The starting design was a 63-residue helical minibinder that lay against the helices of Terrilactibacillus YmcA, a cell fate regulator. Every structure and outcome described here was predicted by computation, and none came from an experiment.

Target sequence: MTHYSKEDILKKAEAIADKIGKMELVEIYRQAEQKIDKNKKVQDLIAQIKRLQKESVNLQHFQKHEAYKQNEAKIDALNKELNSIPIVQSFRQYQEEVNDLLQFVSSDLTQKVLKALEQTESPNSFEK

Starting binder sequence: PPSFYERAEREFREALRRLRGEEAKREIRRILERALEEAEEEGASIVEVVKLIAEGIYYMAIA

Modelled complex:
């Protein structure tokens, strides 16, 4: 009788992740992310946006409609500034491509498992 | 209450916020192992388990 172990599943998952992670697209994405993480101007803008988003939640909750509108205008201006930075624009493009790739991988893996289940006889499995 | 999948996905994101490279990959692997145990305990379907594994692969690949 053959047993599936969690260790076997994890080893296969890690091997697949290693192969995907070595693709040029994914390496470029990681390099762009590292540049974003180390850019003080970008991080300051992100921090300001996050702080204002928390304020907007409170302002909406307490029905401070005029202050909310002004706060959202500030967020919009900061997002426009953030999106004007070339490394941010590049990161957005790579992020979209990586997300598309990984949606494909998830769908492909799911379809392969479901197809294998269709082809399997009623198993006498006593494993997980 | 959050499912094993929702907990794992949150932990994957948190791992990438704190860690990079091989250290992040090892932490994501540990999260996946724990989430597989939780999936079994919660009676997850095979489709739910496959989605969890695909998510783990995603986060390990971009670490």
């Amino acid at each position: 009788m053959t047993h599936y172990s969690k260790e076997d599943i994890l080893k296969k998952a890690e091997a697949i992740a290693d192969k995907i992670g070595k693709m040029e697209l994914v390496e470029i994405y990681r390099q762009a992310e590292q540049k974003i993480d180390k850019n003080k101007k970008v991080q300051d803008l992100i921090a300001q946006i996050k702080r204002l988003q928390k304020e907007s939640v409170n302002l909406q909750h307490f029905q401070k409609h005029e202050a909310y509108k002004q706060n959202e205008a500030k967020i919009d201006a900061l997002n426009k500034e953030l999106n004007s930075i070339p490394i941010v624009q590049s990161f957005r493009q790579y992020q979209e491509e990586v997300n598309d790739l990984l949606q494909f991988v998830s769908s492909d893996l799911t379809q392969k498992v479901l197809k294998a289940l269709e082809q399997t006889e009623s198993p006498n499995s006593f494993e997980k | 209450p959050p499912s094993f999948y929702e907990r794992a996905e949150r932990e994957f994101r948190e791992a990438l916020r704190r860690l990079r490279g091989e250290e992040a990959k090892r932490e994501i692997r540990r999260i996946l192992e724990r989430a597989l145990e939780e999936a079994e305990e919660e009676g997850a379907s095979i489709v739910e388990v496959v989605k969890l594994i695909a998510e783990g692969i995603y986060y390990m690949a971009i670490a």

The binder's third helix supplied most of the nonpolar contact. Its Ile46, Val50, Ala54 and Tyr58 followed the target from Leu117 back to Asn99, while its Ile53, Ile57, Met60, Ala61 and Ile62 covered target residues between Ile9 and Arg30. On the second helix, Leu32 rested on target Leu10, and Lys25 and Arg29 faced an acidic strip formed by target Glu7, Glu14 and Asp18. From a binder loop, Arg20 reached target Glu33 and Asp37. Each step mutated the incumbent, meaning the best design so far.

The first step assessed K25F+R29Q, whose predicted binding was far weaker than that of the starting design. Binder Lys25 had formed salt bridges with target Glu14 and Asp18, and binder Arg29 with target Glu7 and Glu14. The variant could not be placed reliably on the target. Removing positive charge opposite an acidic strip was a plausible cause, though neither mutation could be blamed alone.

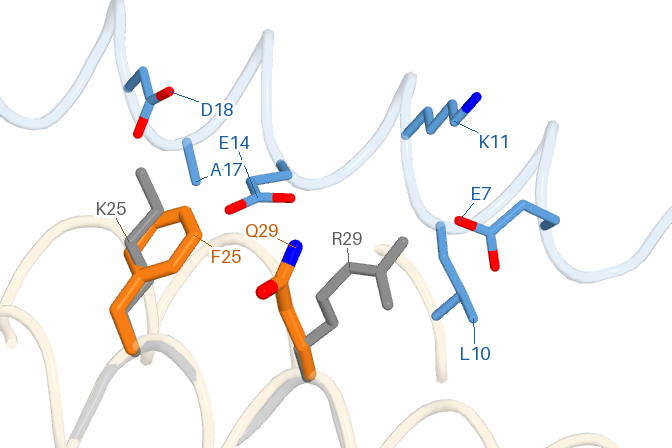
K25F+R29Q is overlaid on the earlier pose near target Glu7, Leu10, Glu14 and Asp18, with old side chains in gray, new ones in orange and target residues in blue. Each close-up shows one of several predicted models, with close polar atoms joined by dashes; some don't hold up in repeat predictions, and the text doesn't count them.

Calculations indicated that R17A+L52I favored complex formation. Neither position 17 on the first helix nor position 52 on the third touched the target consistently, before or after, although binder Tyr58 gained contact with target Val98. The effect may have been indirect, and the contacts did not reveal which mutation mattered. Both were carried forward in the new incumbent.

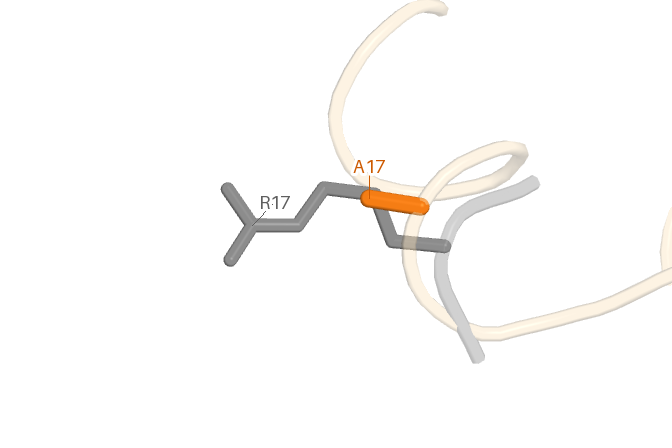
R17A is shown with no target residue near enough to draw.

With R20M+M60S, modelled binding deteriorated sharply, and no dependable arrangement of the complex emerged. Methionine could not reproduce the salt bridges from the binder's loop to target Glu33 and Asp37. Serine, small and polar, was probably also a poor substitute for binder Met60 over target Ala13, Glu14 and Ala17. Either loss could have mattered.

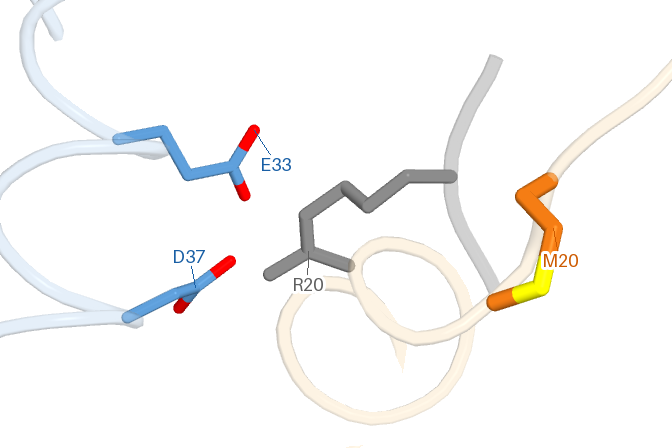
R20M is overlaid on the earlier pose beside target Glu33 and Asp37.

The predicted interaction suffered with K25M. In the incumbent, Lys25 paired with target Asp18, whereas methionine found no lasting partner, and binder Tyr58 also lost target Val98. Methionine has much of lysine's reach without its charge, which suggested that the polar tip was the useful part.

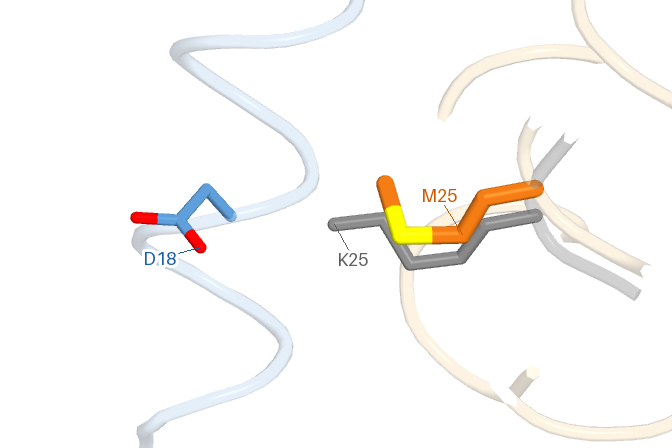
K25M is shown beside target Asp18.

Next came I46L+E55S, whose computed binding was on par with the incumbent's. On the third helix, leucine at 46 kept target Leu117 and exchanged target Phe126 for Val113, one nonpolar partner for another. Binder Glu55 had only grazed target Leu102, so serine gave up little. As with every tie, the incumbent was retained.

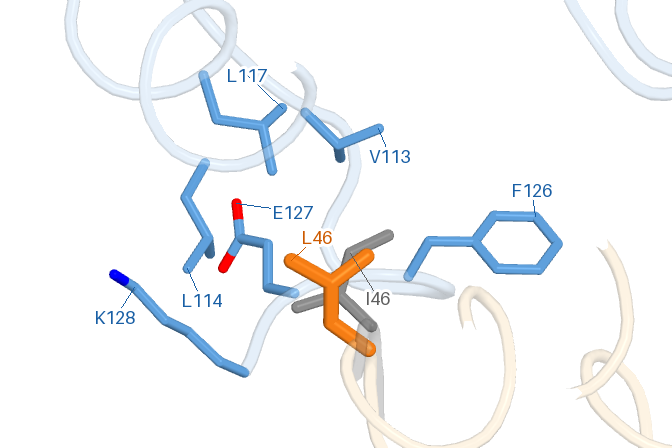
I46L is shown among target Val113, Leu114, Leu117 and Phe126.

The calculations found I46Y neutral toward complex formation. Tyrosine still leaned on target Leu117, though it lacked isoleucine's contact with target Phe126. This end of the third helix apparently had room for a ring but gained nothing from it.

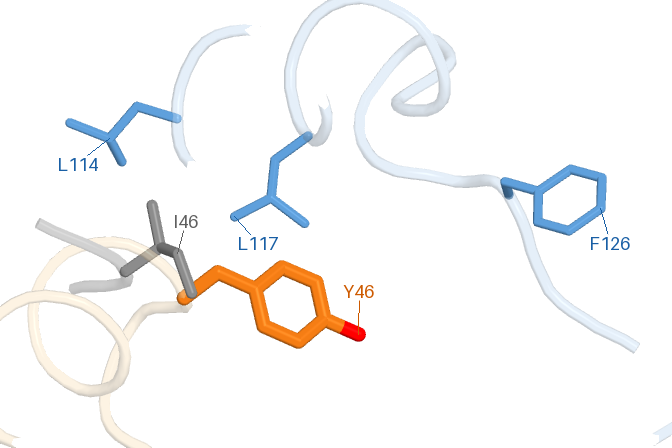
I46Y is shown with target Leu114, Leu117 and Phe126.

For E33A+A61V, predicted binding fell below the incumbent's. Alanine at binder position 33 kept contact with target Leu10 and removed a negative charge near target Glu7. Valine at 61 retained the old contacts and added target Val26 and Leu102. Elsewhere, however, binder Lys25 lost its bridge to target Asp18 and came near the like-charged target Arg30, and binder Tyr58 lost target Val98. The bulkier valine may have shifted the binder, but it was never tested alone.

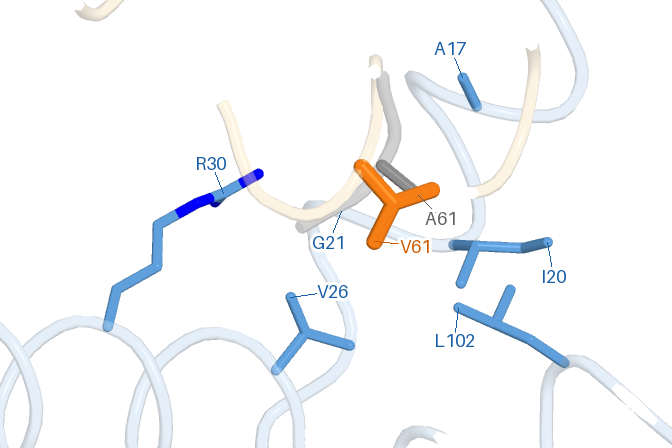
A61V is shown among target Ala17, Ile20, Val26, Arg30 and Leu102.

The modelled interaction suffered greatly under I46L+I57N, which left the binder without a trustworthy placement. Binder Ile57 had sat on target Ala13, Ile16 and Ala17, a nonpolar patch where an asparagine amide would find few hydrogen-bond partners. Since I46L had been tolerated in another pairing, I57N was the likelier cause, although this step did not isolate it.

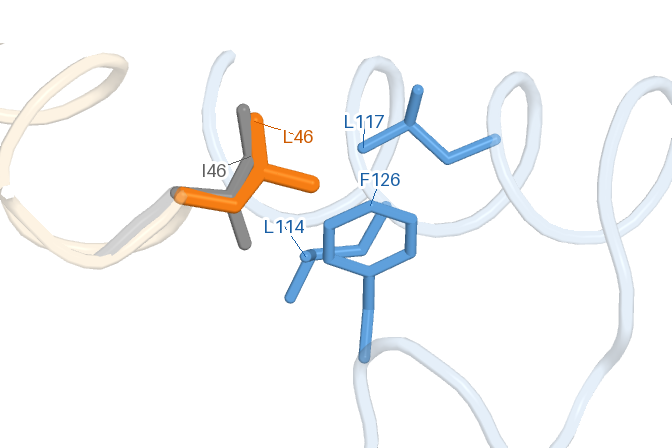
I46L is overlaid on the earlier pose near target Leu114, Leu117 and Phe126.

The following step assessed Y58M, whose predicted binding was stronger than the incumbent's. On the third helix, tyrosine had touched target Val98 and Leu102 and hydrogen-bonded to Asn99. Methionine gave up that bond and settled against target Ile20, Leu101 and Leu102, while binder Glu55 made fuller contact with target Leu102. A flexible nonpolar chain probably fitted between these aliphatic residues better than a rigid ring. Y58M joined the incumbent.

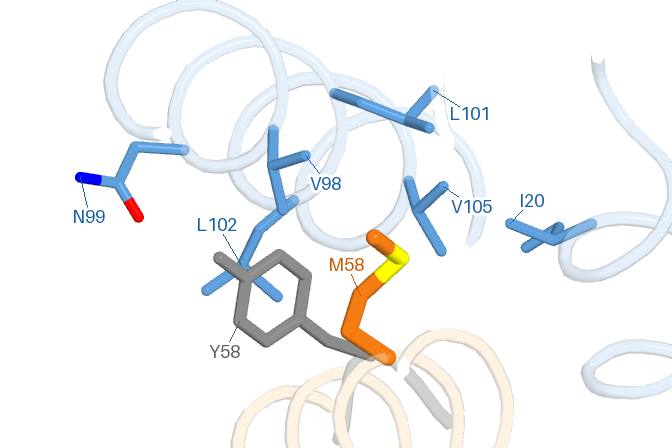
Y58M is shown among target Ile20, Val98, Asn99, Leu101 and Leu102.

According to the calculations, E33L neither favored nor disfavored the complex. On the second helix, leucine kept target Leu10 and added Lys6. Binder Leu36 picked up target Ile9, but binder Glu55 lost target Leu102, so the gains and losses may have cancelled.

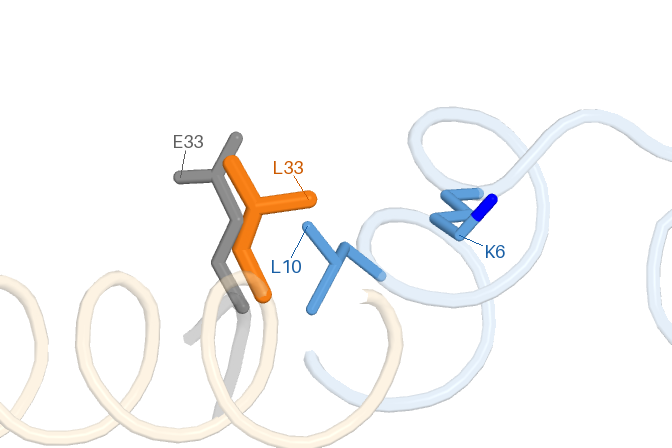
Binder mutation E33L is shown beside target Lys6 and Leu10.

With E37D, computed binding held steady. The shorter acid, also on the second helix, stayed against target Lys6 and formed a salt bridge to it, as did binder Glu33. Surface ion pairs compete with water, which might explain why the new ones brought no clear benefit.

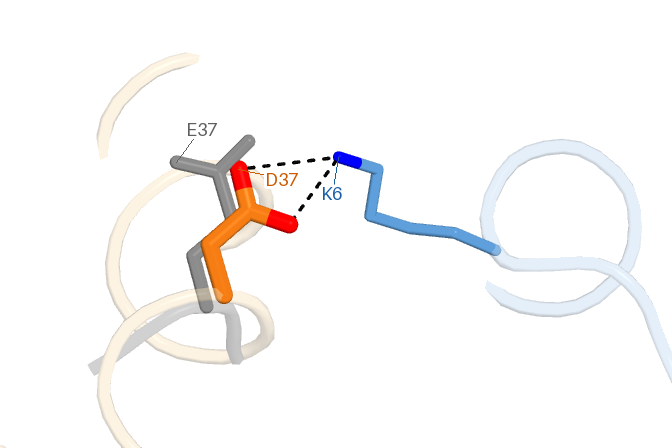
E37D is shown beside target Lys6.

The interaction was predicted to suffer with E33V+K51Y. Valine preserved the contact with target Leu10. On the third helix, Lys51 had only brushed target Ser106, whereas tyrosine lay against it and hydrogen-bonded to target Gln103. Meanwhile, binder Arg29 lost its salt bridge to target Glu7. That loss may have outweighed the additions, but it could not be assigned to either mutation.

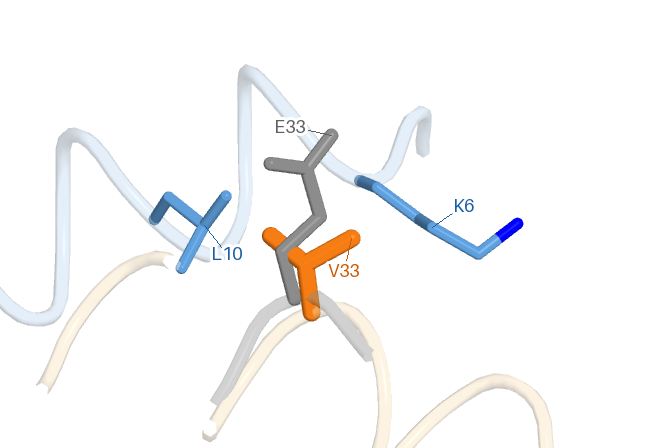
Binder mutation E33V is shown with target Lys6 and Leu10.

Then came L32H, whose modelled binding was far weaker than the incumbent's. Leucine on the second helix had made a nonpolar contact with target Leu10, and the more polar, flat histidine ring probably suited that spot poorly. No reliable complex was obtained, so its new contacts could not be read.

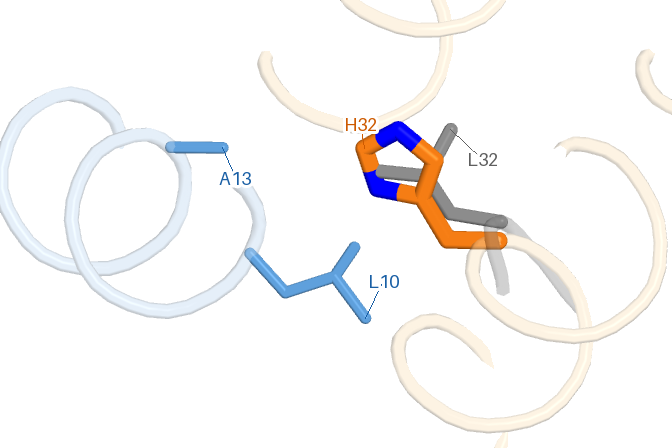
L32H is shown near target Leu10 and Ala13.

Calculations showed E55K to be neutral toward complex formation. Lysine lay against target Leu102 just as glutamate had. The indifference to reversed charge suggested that this contact used the hydrocarbon stem common to both side chains.

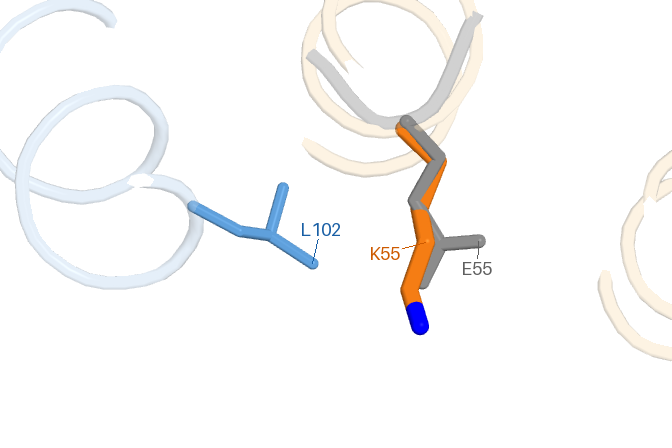
E55K is shown beside target Leu102.

With L16K, predicted binding improved over the incumbent. Leucine on the first helix had made no persistent contact with the target, but lysine formed a salt bridge with target Glu33. Binder Arg20 now also rested against that glutamate while keeping its own bridges. The added positive charge appeared to complement this acidic patch, and L16K was carried forward.

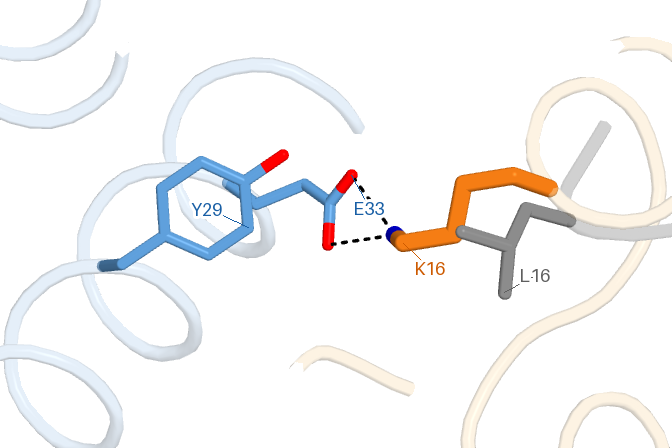
L16K is shown with target Tyr29 and Glu33.

The computed interaction was essentially unaffected by K25R. Arginine preserved the salt bridge to target Asp18 and added a hydrogen bond to the backbone of target Glu14. Either basic side chain seemed adequate at this second-helix position.

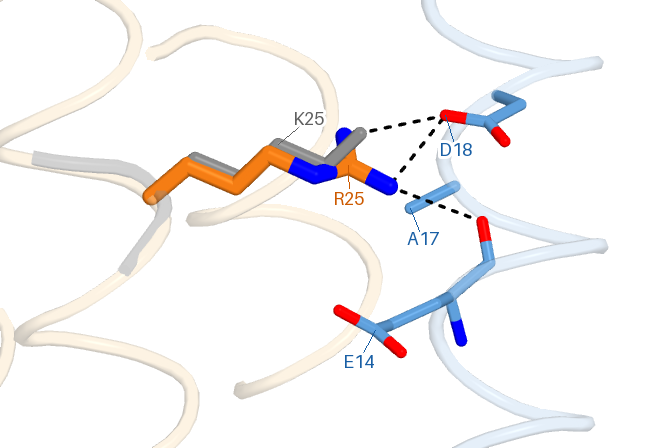
K25R is shown with target Glu14, Ala17 and Asp18.

Another step assessed K16Y+I46L, whose predicted binding was weaker than the incumbent's. Tyrosine touched and hydrogen-bonded to target Glu33 but could not form a salt bridge, and binder Arg20 lost its packing against that residue. Leucine at 46 kept target Val113 but lost Leu117. Binder Glu33 no longer sat near target Glu7, a relief that evidently did not compensate. The earlier tolerance at position 46 pointed to the lost charge as the cause, without proving it.

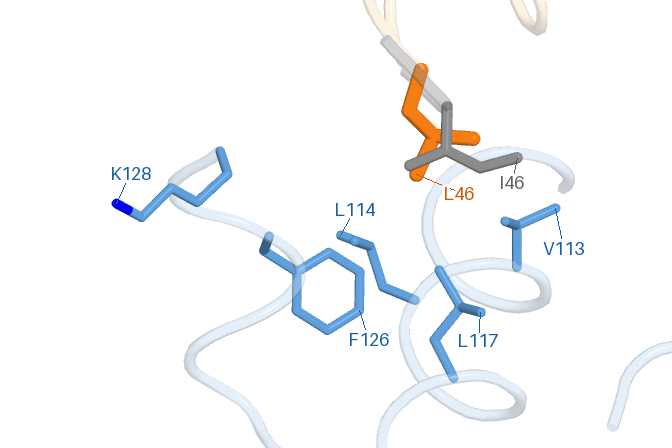
I46L is shown near target Val113, Leu114, Leu117 and Phe126.

Calculations indicated that K25H left complex formation about as favorable as before. Histidine traded the salt bridge with target Asp18 for a hydrogen bond to target Glu14. Taken with the methionine and arginine variants, this implied that position 25 needed a polar link to the acidic strip, though not necessarily a full charge.

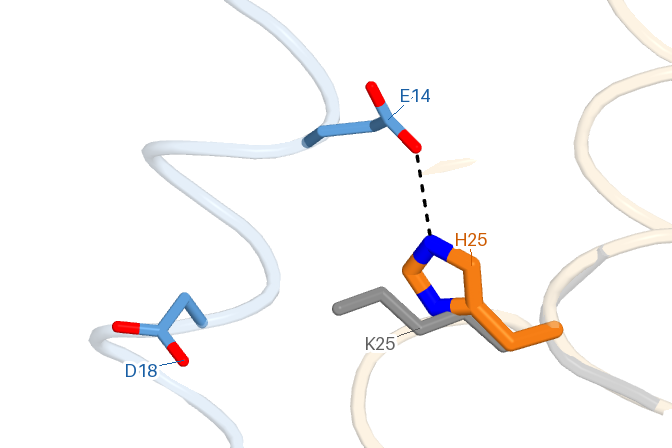
K25H is shown with target Glu14 and Asp18.

For A54K, modelled binding stayed level with the incumbent's. Alanine on the third helix had simply touched target Ser106, whereas lysine hydrogen-bonded to target Ser106 and Thr110 and lay along Leu109 and Thr110. Binder Val50 exchanged target Leu109 for Leu114, and binder Ile53 gained target Val113 and Leu117. Against that, binder Ile46 lost target Val113 and binder Met58 lost target Ile20. The long side chain seemed to redistribute packing without improving it.

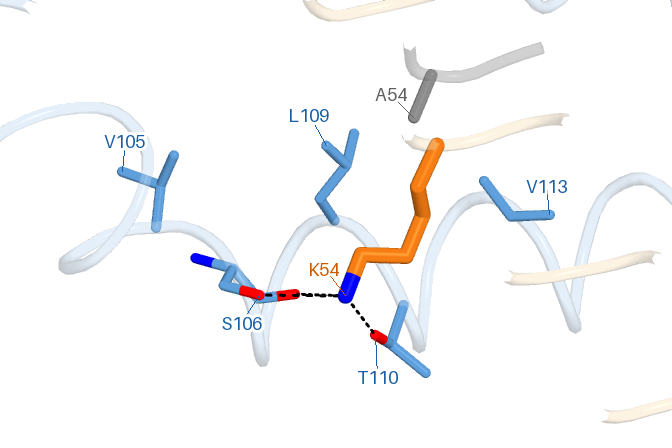
A54K is shown among target Val105, Ser106, Leu109, Thr110 and Val113.

The best design overall carried L16K+R17A+L52I+Y58M. It was predicted to bind far better than the start, and its interface was modelled with confidence.

Final binder sequence: PPSFYERAEREFREAKARLRGEEAKREIRRILERALEEAEEEGASIVEVVKIIAEGIMYMAIA

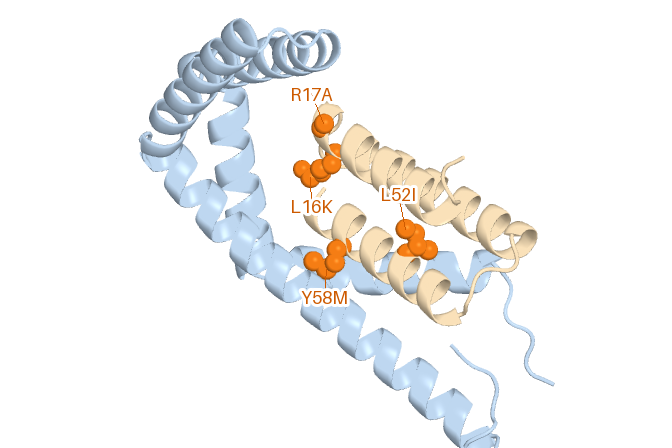
The whole final complex is shown with the target in pale blue, the binder in pale orange and the side chains that differ from the start as orange spheres.

Against this target, the predictions favored a nonpolar center flanked by positive charge. In the center, binder Ile57, Met60 and Ala61 covered the surface around target Ala13, Ala17 and Ile20, and binder Leu32 met target Leu10. At binder position 58, flexible methionine was preferred to tyrosine against target Ile20, Leu101 and Leu102. On the flanks, binder Lys16 and Arg20 matched the patch at target Glu33 and Asp37, binder Arg29 paired with target Glu7 and Glu14, and position 25 did about equally well with lysine, arginine or histidine. Binder Ala17 and Ile52 were favored as a pair, for reasons the contacts left unclear, while positions 37, 46, 54 and 55, and leucine at 33, offered latitude without gain.

The predictions argued against nonpolar replacements for the basic residues facing the target's acids, and against polar side chains at binder position 32 and probably at 57 and 60. More tentatively, they disfavored extra bulk at 61. New contacts alone were a poor guide, especially when an existing salt bridge was lost along the way.